# Side-chain swaps in an antibody Fv against a Planctomycetota ATPase

The target is an ATPase from Planctomycetota, possibly a single domain of it: MSYYVVADEDTVLGFRYAGVGGEVVEGSEQAREVFQRVCDSGKYDIVILTEVVANSIRDAVNRVRFEVQEPIVVEVPDASGPTPGRADLLKLIREAVGLRL

The starting antibody Fv, numbered sequentially along each chain: VH: EVQLVESGGGLVKPGGSLKLSCAASGFYLELYDMSWVRQTPEKRLEWVAMIDGEDDEEYYPDSVKGRFTISRDNAKNTLYLQMSSLRSEDTAMYYCARSNLTGYFAYWGQGTLVTVSS VL: DIQMTQSPASQSASLGESVTITCLASQTIDNSLAWYQQKPGKSPQLLIYAASTLRDGVPSRFSGSGSGTKFSFKISSLQAEDFVSYYCQQYDDLPFTFGGGTKLEIK

Predicted structure:
């Protein structure tokens, strides 16, 4: 199973420590561009978004979730605080990888 | 706030060496493609080095390959450009730039001037 | 290497006019093109990426268009602060390459 995270910086860094690659996005236009490119690449089985990112591009997320077979889009809670602790990020990682894979 | 601050520029003789630094703040440098871009006295912009944010692979154009080395120290959040075998055509303002993983440069430092002259 | 040919090298115009700057790529770069503004004594600043997407905070009088090999950058209703230099850049393939620049001067 191959995973990719599209999220804020702290979330991407935490997933990197768990061996999951990802790309940091800022704002909805960049999020849309990156999400579309990642989905179109065909390289990933699961794409992980934080809720803030997913909400900013809800139309694109819904299209992929309900109109195509892959990737599976998983939404995770946003990391708390401007410098969230590693324990918070590890919790997000465990929740993401525990989704019946 | 994203900030990039270059330093280490100066006057150097042909054949000499110089190491530029770029102190980054407001972001984790290791997550991004980081580049050096120079601007010549004729105002031409040239990309001269990149270290990618995925696996730290280094990329160079032929004009500097073998003479320039990009590196970073993630603990110090600092990017470096080691320049050697300098030539007069290397005279330029050197900018540190952050790209997303697609290659356009959304953030630039102020630049540091390198002059290669006898 | 992908050669970027930017024209014109300089352009005179009056306040309130519109100008168009062109970049030609030596091979297709799809939409992997950025436009930068550079004020005297300052570093370049990104205005447009993906050929036509305005960076957040960039005034709507700036626009970009094109795909493949031919790209245009337009400033509508020129303001005094717009009389500076502009560059295109392709990011489709390494080495990344820039156009030669356009200096916009007030008549």

All structures and binding outcomes here are computed, not measured.

1. The first swap is heavy-chain F27T, in CDR-H1, where phenylalanine only grazes the target's Glu9. It is predicted to make the antibody bind better. Thr27 hydrogen-bonds to Glu9, and a small hydroxyl probably suits that carboxylate better than a nonpolar ring does. Heavy-chain Tyr28 loses its bond to target Asp10, while new contacts reach target Glu26, Glu29 and Gln30. This variant becomes the parent, the design on which further swaps are made.

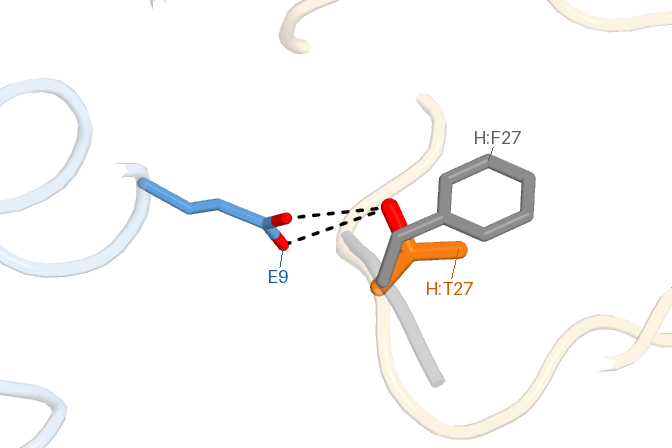
Heavy-chain F27T beside target Glu9, with the old side chain gray, the new one orange and target residues blue. Dashes in these pictures mark polar contacts in a single prediction; the text counts only contacts that most of the models share.

2. Heavy-chain T27Y/G53Y comes with light-chain D56E. Thr27 bonds to target Glu9, the backbone of Gly53 in CDR-H2 bonds to target Arg16, and Asp56 brushes target Gly27. Together the swaps greatly weaken predicted binding. No reliable pose emerges, so the cause is unclear, though replacing the threonine may contribute.

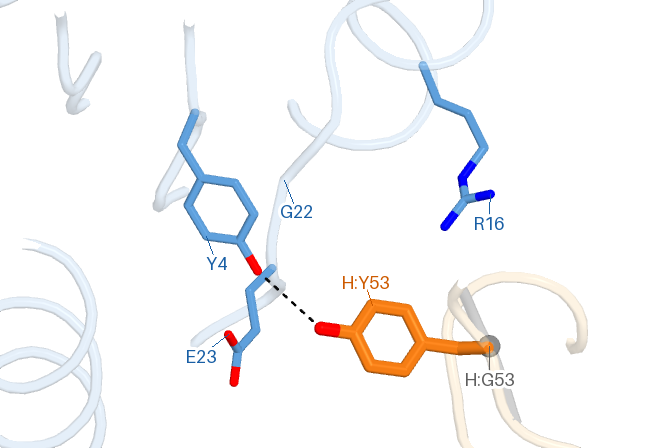
Heavy-chain G53Y with target Tyr4, Arg16, Gly22 and Glu23.

3. Heavy-chain Y28W enlarges a CDR-H1 ring that lies against the target's helical Glu9 and Leu13, at a position whose backbone bonds to Glu9. Compared with the parent, the variant is predicted to bind more weakly. Tryptophan makes the same contacts, so they do not explain the drop.

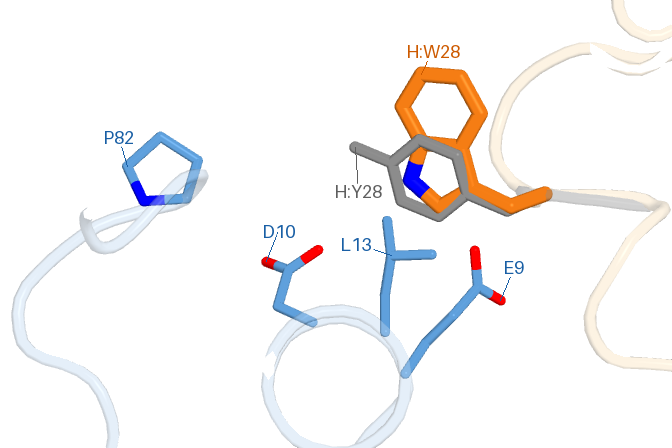
Heavy-chain Y28W with target Glu9, Asp10, Leu13 and Pro82.

4. Heavy-chain G53F/N100R/L101R alters CDR-H2 and CDR-H3. Gly53 has its backbone bond to target Arg16, Asn100 bonds to target Gln30 and the Val24 backbone, and Leu101 rests against target Glu23. The swaps make the modelled antibody bind better.

Phe53 keeps the backbone bond and leans on Glu23. Both arginines form salt bridges with Glu23; Arg100 also reaches target Glu33 and Gln30, while Arg101 and heavy-chain Glu54 bond to target Tyr4. Positive charge plausibly suits this acidic patch, despite nearby target Arg37 and some lost contacts, including the salt bridge from heavy-chain Arg98 to target Glu26. No single swap can be credited here, and all three pass into the new parent.

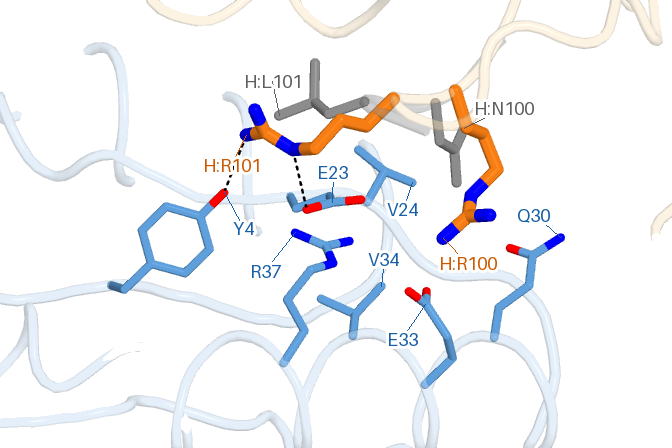
Heavy-chain N100R/L101R with target Tyr4, Glu23, Val24, Gln30, Glu33 and Arg37.

5. Heavy-chain G26R/F53S is paired with light-chain Y49A, in the framework. Gly26 and Tyr49 just skim target Glu9 and Glu29 respectively, while Phe53 contacts target Arg16 and Glu23. The combination sharply weakens computed binding. Ser53 retains only the backbone bond to Arg16, Arg26 gains nothing, and Ala49 has no lasting contact. The pose shifts, breaking the links from heavy-chain Glu54 to target Tyr4 and from heavy-chain Arg101 to Glu23. Losing the ring at 53 is one possible cause.

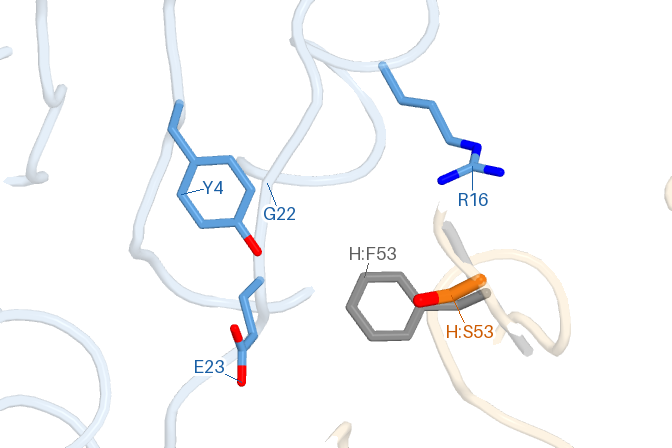
Heavy-chain F53S with target Tyr4, Arg16, Gly22 and Glu23.

6. Heavy-chain R101G removes a side chain that bonds to target Tyr4 and pairs with Glu23, close to the like charge of target Arg37. The variant is expected to bind more weakly than the parent. Glycine hardly reaches Glu23, which suggests that the arginine's attractions outweigh any repulsion from Arg37.

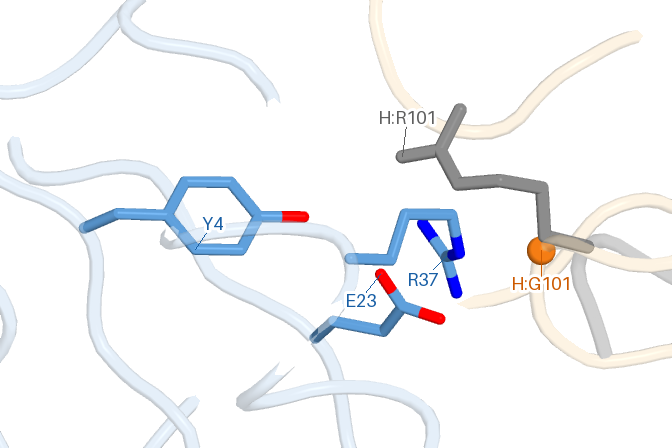
Heavy-chain R101G with target Tyr4, Glu23 and Arg37.

7. Heavy-chain Y104K replaces a CDR-H3 tyrosine that has no persistent target contact in this parent. It makes the antibody bind about the same in the prediction. Lysine only brushes target Glu33, and heavy-chain Arg101 settles against target Arg37. A positive charge near an acid apparently adds little unless the two pair up. The parent stays.

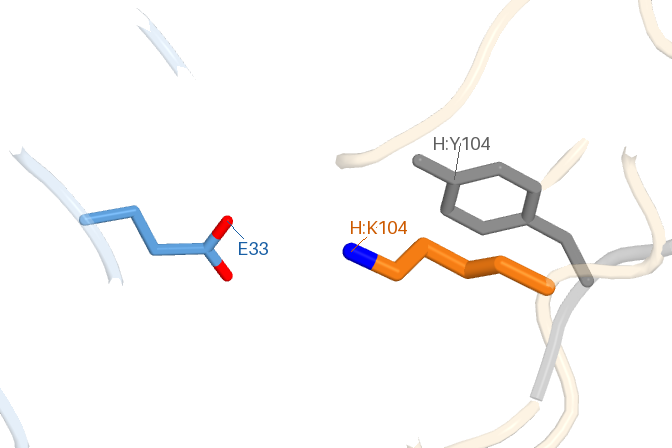
Heavy-chain Y104K beside target Glu33.

8. Heavy-chain Y28G strips away the ring lying against target Glu9 and Leu13. This greatly weakens predicted binding, and the complex has no dependable pose. The tyrosine probably supplies important packing against the helix, and glycine may also loosen the loop.

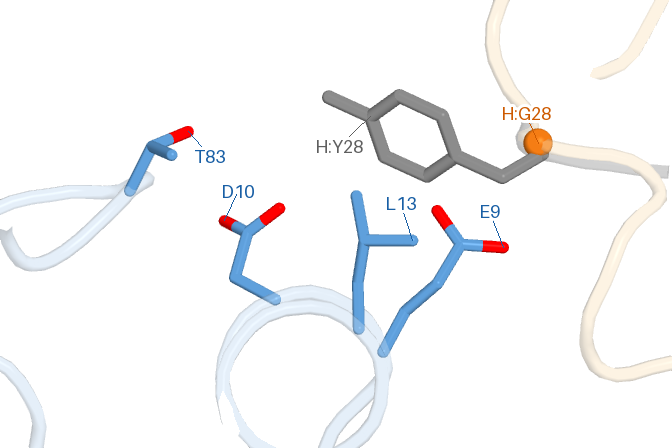
Heavy-chain Y28G laid onto the parent's pose, with target Glu9, Asp10, Leu13 and Thr83.

9. Heavy-chain F53Q puts a polar amide in place of the ring resting on target Glu23, at the position whose backbone bonds to target Arg16. Against the parent, the variant binds more weakly in the model. Glutamine keeps the backbone bond and adds hydrogen bonds to Arg16 and the target's Gly22 backbone. However, the packing against Glu23 goes, as do the links from heavy-chain Glu54 to target Tyr4 and from heavy-chain Arg101 to Glu23. The ring may help hold its neighbours in place, which the extra hydrogen bonds do not make up for.

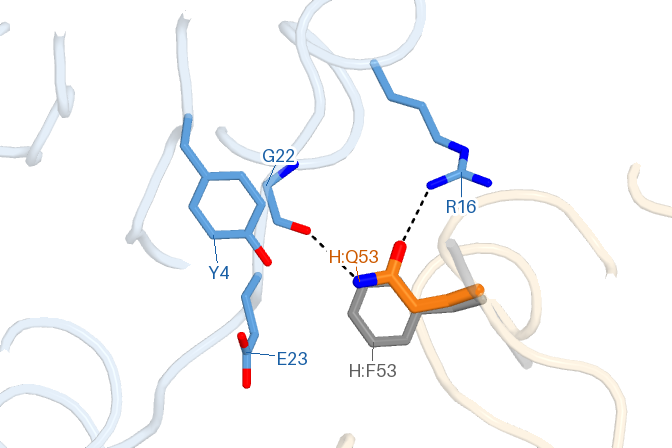
Heavy-chain F53Q with target Tyr4, Arg16, Gly22 and Glu23.

10. Heavy-chain L31N changes a CDR-H1 leucine nestled among target Glu9, Leu13 and Val24. It is predicted to make the antibody bind far worse. No trustworthy pose is found. Asparagine is similar in size but polar, and likely a poor partner for the nonpolar Leu13 and Val24.

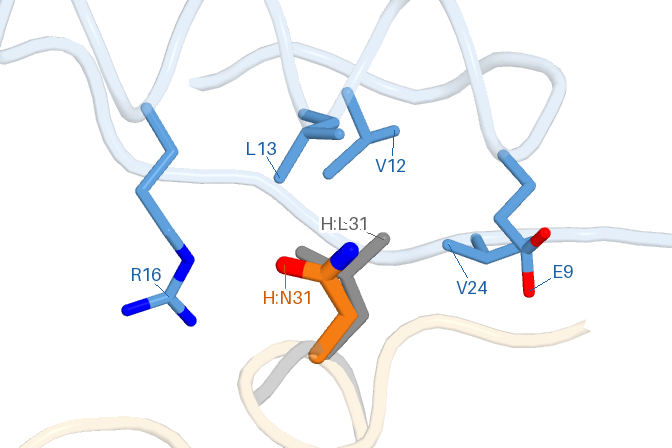
Heavy-chain L31N laid onto the parent's pose, with target Glu9, Val12, Leu13, Arg16 and Val24.

11. Heavy-chain L31F/Y32K comes with light-chain Y49F. Leu31 sits among target Glu9, Leu13 and Val24; Tyr32 bonds to Glu9 and lies against it and Val24; Tyr49 skims target Glu29. The swaps severely weaken expected binding and leave the pose unresolved. Phenylalanine may crowd position 31, and lysine may not replace the tyrosine's flat face, but the effects cannot be separated.

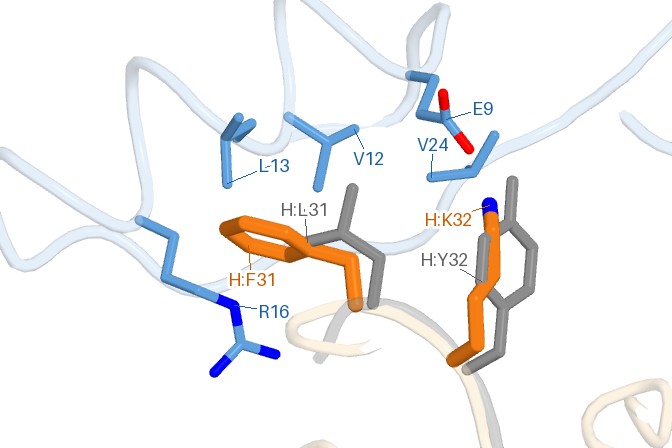
Heavy-chain L31F/Y32K laid onto the parent's pose, with target Glu9, Val12, Leu13, Arg16 and Val24.

12. Heavy-chain T27I keeps a branched side chain but removes the hydroxyl that bonds to target Glu9. The variant's predicted binding is weaker than the parent's. Isoleucine merely grazes Glu9, as phenylalanine did, which points to the hydroxyl as the useful feature. Heavy-chain Arg101 also loses its salt bridge to target Glu23, and contacts gained elsewhere with target Glu9, Val12 and Glu26 evidently do not compensate.

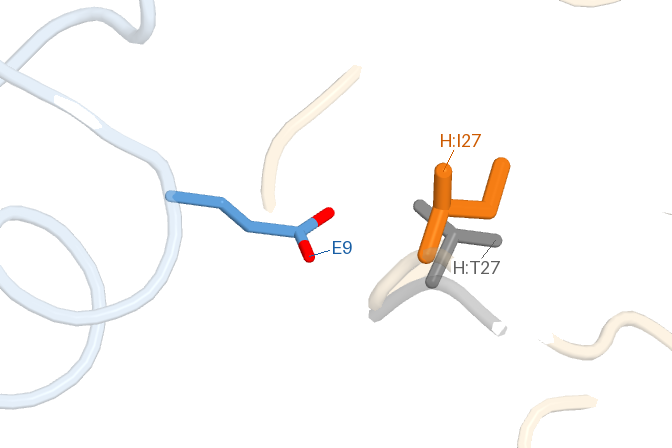
Heavy-chain T27I beside target Glu9.

13. Heavy-chain D33N neutralizes a CDR-H1 aspartate that makes no lasting contact with the target. It makes the antibody bind better in the model. Asparagine makes no such contact either, so direct interactions do not explain the gain. Shedding a negative charge near an acidic target surface is one possibility. This variant becomes the parent.

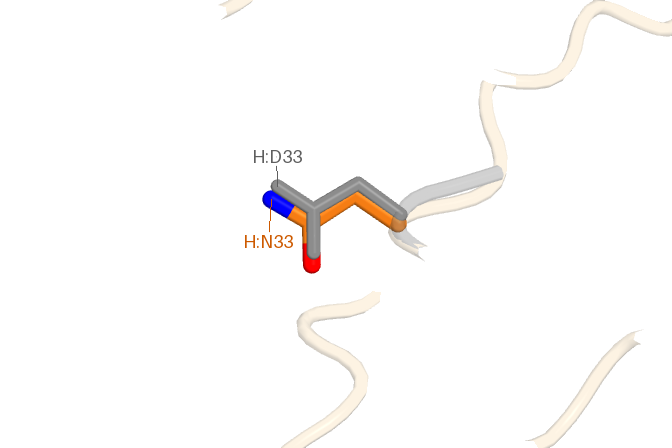
Heavy-chain D33N, with no target residue close enough to be drawn.

14. Heavy-chain T27N/E30I/Y32I changes three CDR-H1 residues. Thr27 and Tyr32 bond to target Glu9, and Tyr32 also lies against Val24. Glu30 rests against target Leu13 and Arg16, holding the arginine through a salt bridge and a backbone bond. The swaps greatly weaken computed binding, with no credible pose. Isoleucine can supply neither the charge at 30 nor the hydroxyl at 32, a likely cost, though no swap is isolated.

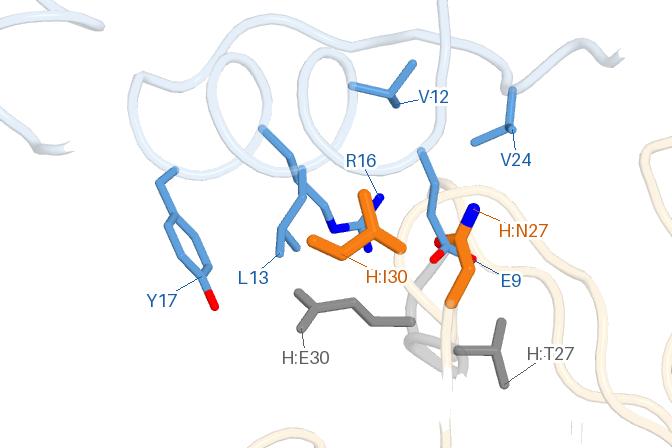
Heavy-chain T27N/E30I laid onto the parent's pose, with target Glu9, Val12, Leu13, Arg16, Tyr17 and Val24.

15. Heavy-chain A106S adds a hydroxyl at a CDR-H3 position that does not consistently touch the target. Variant and parent are predicted to bind about equally. Serine finds no target partner either, so this small change seems simply to be tolerated. It is not carried forward.

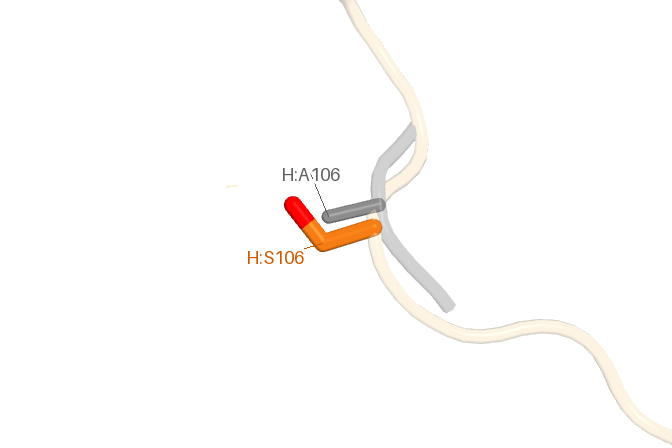
Heavy-chain A106S, with no target residue near enough to show.

16. Heavy-chain Y28I/R100I/R101T replaces the ring against target Glu9 and Leu13 and both arginines paired with target Glu23. Arg100 also bonds to target Gln30 and the Val24 backbone, and Arg101 to target Tyr4. The swaps are expected to make the antibody bind far worse.

Ile28 still meets Glu9 and Leu13, Ile100 only leans on Gln30, and Thr101 hydrogen-bonds to Glu23 and target Arg37. Heavy-chain Arg98 gains salt bridges to target Glu9 and Glu26, while heavy-chain Glu30 loses some of its hold on target Leu13 and Arg16. Losing the charge pairing at Glu23 probably contributes to the drop.

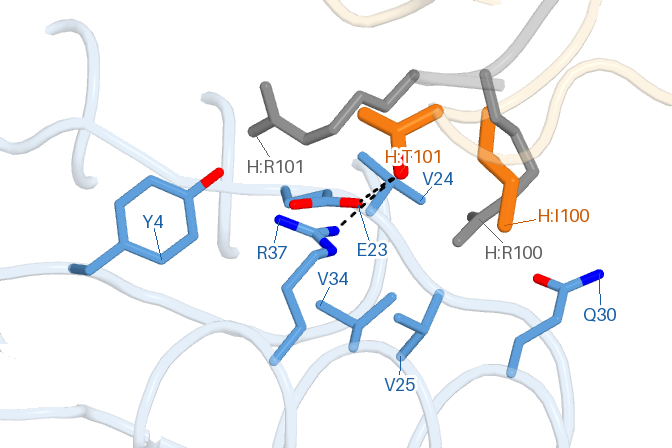
Heavy-chain R100I/R101T with target Tyr4, Glu23, Val24, Gln30 and Arg37.

17. Heavy-chain T27F/Y28N/R101L restores two starting residues and puts an amide at 28. In the parent, Thr27 bonds to target Glu9, Tyr28 lies against Glu9 and Leu13, and Arg101 engages target Tyr4 and Glu23. The combination sharply weakens predicted binding. The antibody adopts a different pose, with Phe27 and Asn28 at target Met1 and Leu101 against target Phe66. Removing anchors from two loops at once likely leaves too little to hold the original site.

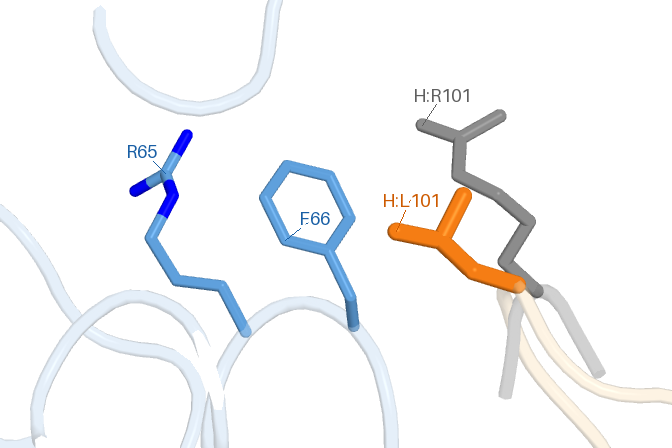
Heavy-chain R101L with target Arg65 and Phe66, the parent laid onto the new pose.

18. Heavy-chain F53L puts a branched nonpolar side chain where phenylalanine rests on target Glu23 and bonds through its backbone to target Arg16. Versus the parent, the variant is predicted to bind far more weakly. Leucine only skims Arg16 and target Gly22, and heavy-chain Arg100 loses its bond to target Gln30. Being nonpolar is apparently not enough here; the ring's flat shape and reach seem to matter.

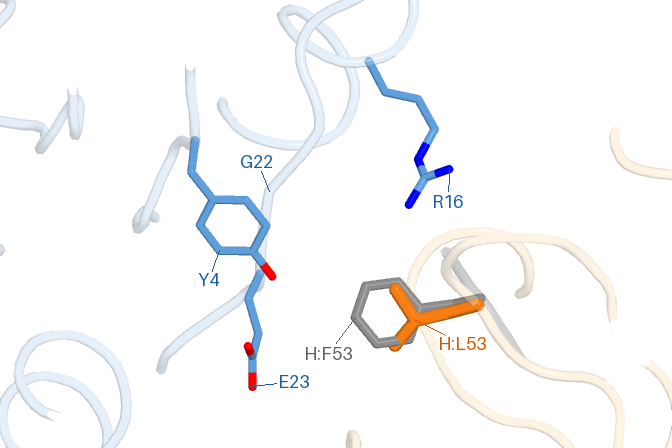
Heavy-chain F53L with target Tyr4, Arg16, Gly22 and Glu23.

The best design is variant 13, which carries heavy-chain F27T/D33N/G53F/N100R/L101R and an unchanged light chain. It is predicted to bind far better than the start, with moderate confidence in the modelled interface.

Its sequence: VH: EVQLVESGGGLVKPGGSLKLSCAASGTYLELYNMSWVRQTPEKRLEWVAMIDFEDDEEYYPDSVKGRFTISRDNAKNTLYLQMSSLRSEDTAMYYCARSRRTGYFAYWGQGTLVTVSS VL: DIQMTQSPASQSASLGESVTITCLASQTIDNSLAWYQQKPGKSPQLLIYAASTLRDGVPSRFSGSGSGTKFSFKISSLQAEDFVSYYCQQYDDLPFTFGGGTKLEIK

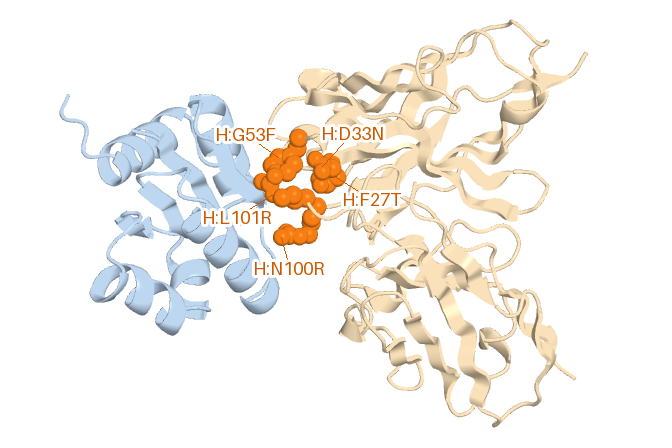
The final complex, with the target pale blue, the antibody pale orange and the side chains that differ from the start as orange spheres.

The predictions favor a binder that holds two neighbouring parts of this target. At the helix bearing Glu9, Leu13 and Arg16, they favor heavy-chain CDR-H1 with a small hydroxyl at 27 for Glu9, tyrosine at 28 against Glu9 and Leu13, and leucine at 31 between Leu13 and Val24. Heavy-chain Glu30 pairs with Arg16 and Tyr32 bonds to Glu9, though neither was swapped alone.

Around the target's strand residues Tyr4, Glu23 and Val24, the predictions favor phenylalanine at heavy-chain 53 and arginines at 100 and 101, both pairing with Glu23 and reaching Gln30 and Tyr4 respectively. The evidence is more direct for 101 than for 100. They also prefer asparagine to aspartate at heavy-chain 33, for reasons the contacts leave open.

In the heavy chain, the predictions weigh against a nonpolar residue at 27, glycine or tryptophan at 28, a polar amide at 31, glutamine or leucine at 53, and stripping the side chain from 101. The swaps tried at 104 and 106, which lack firm target contacts, make little predicted difference.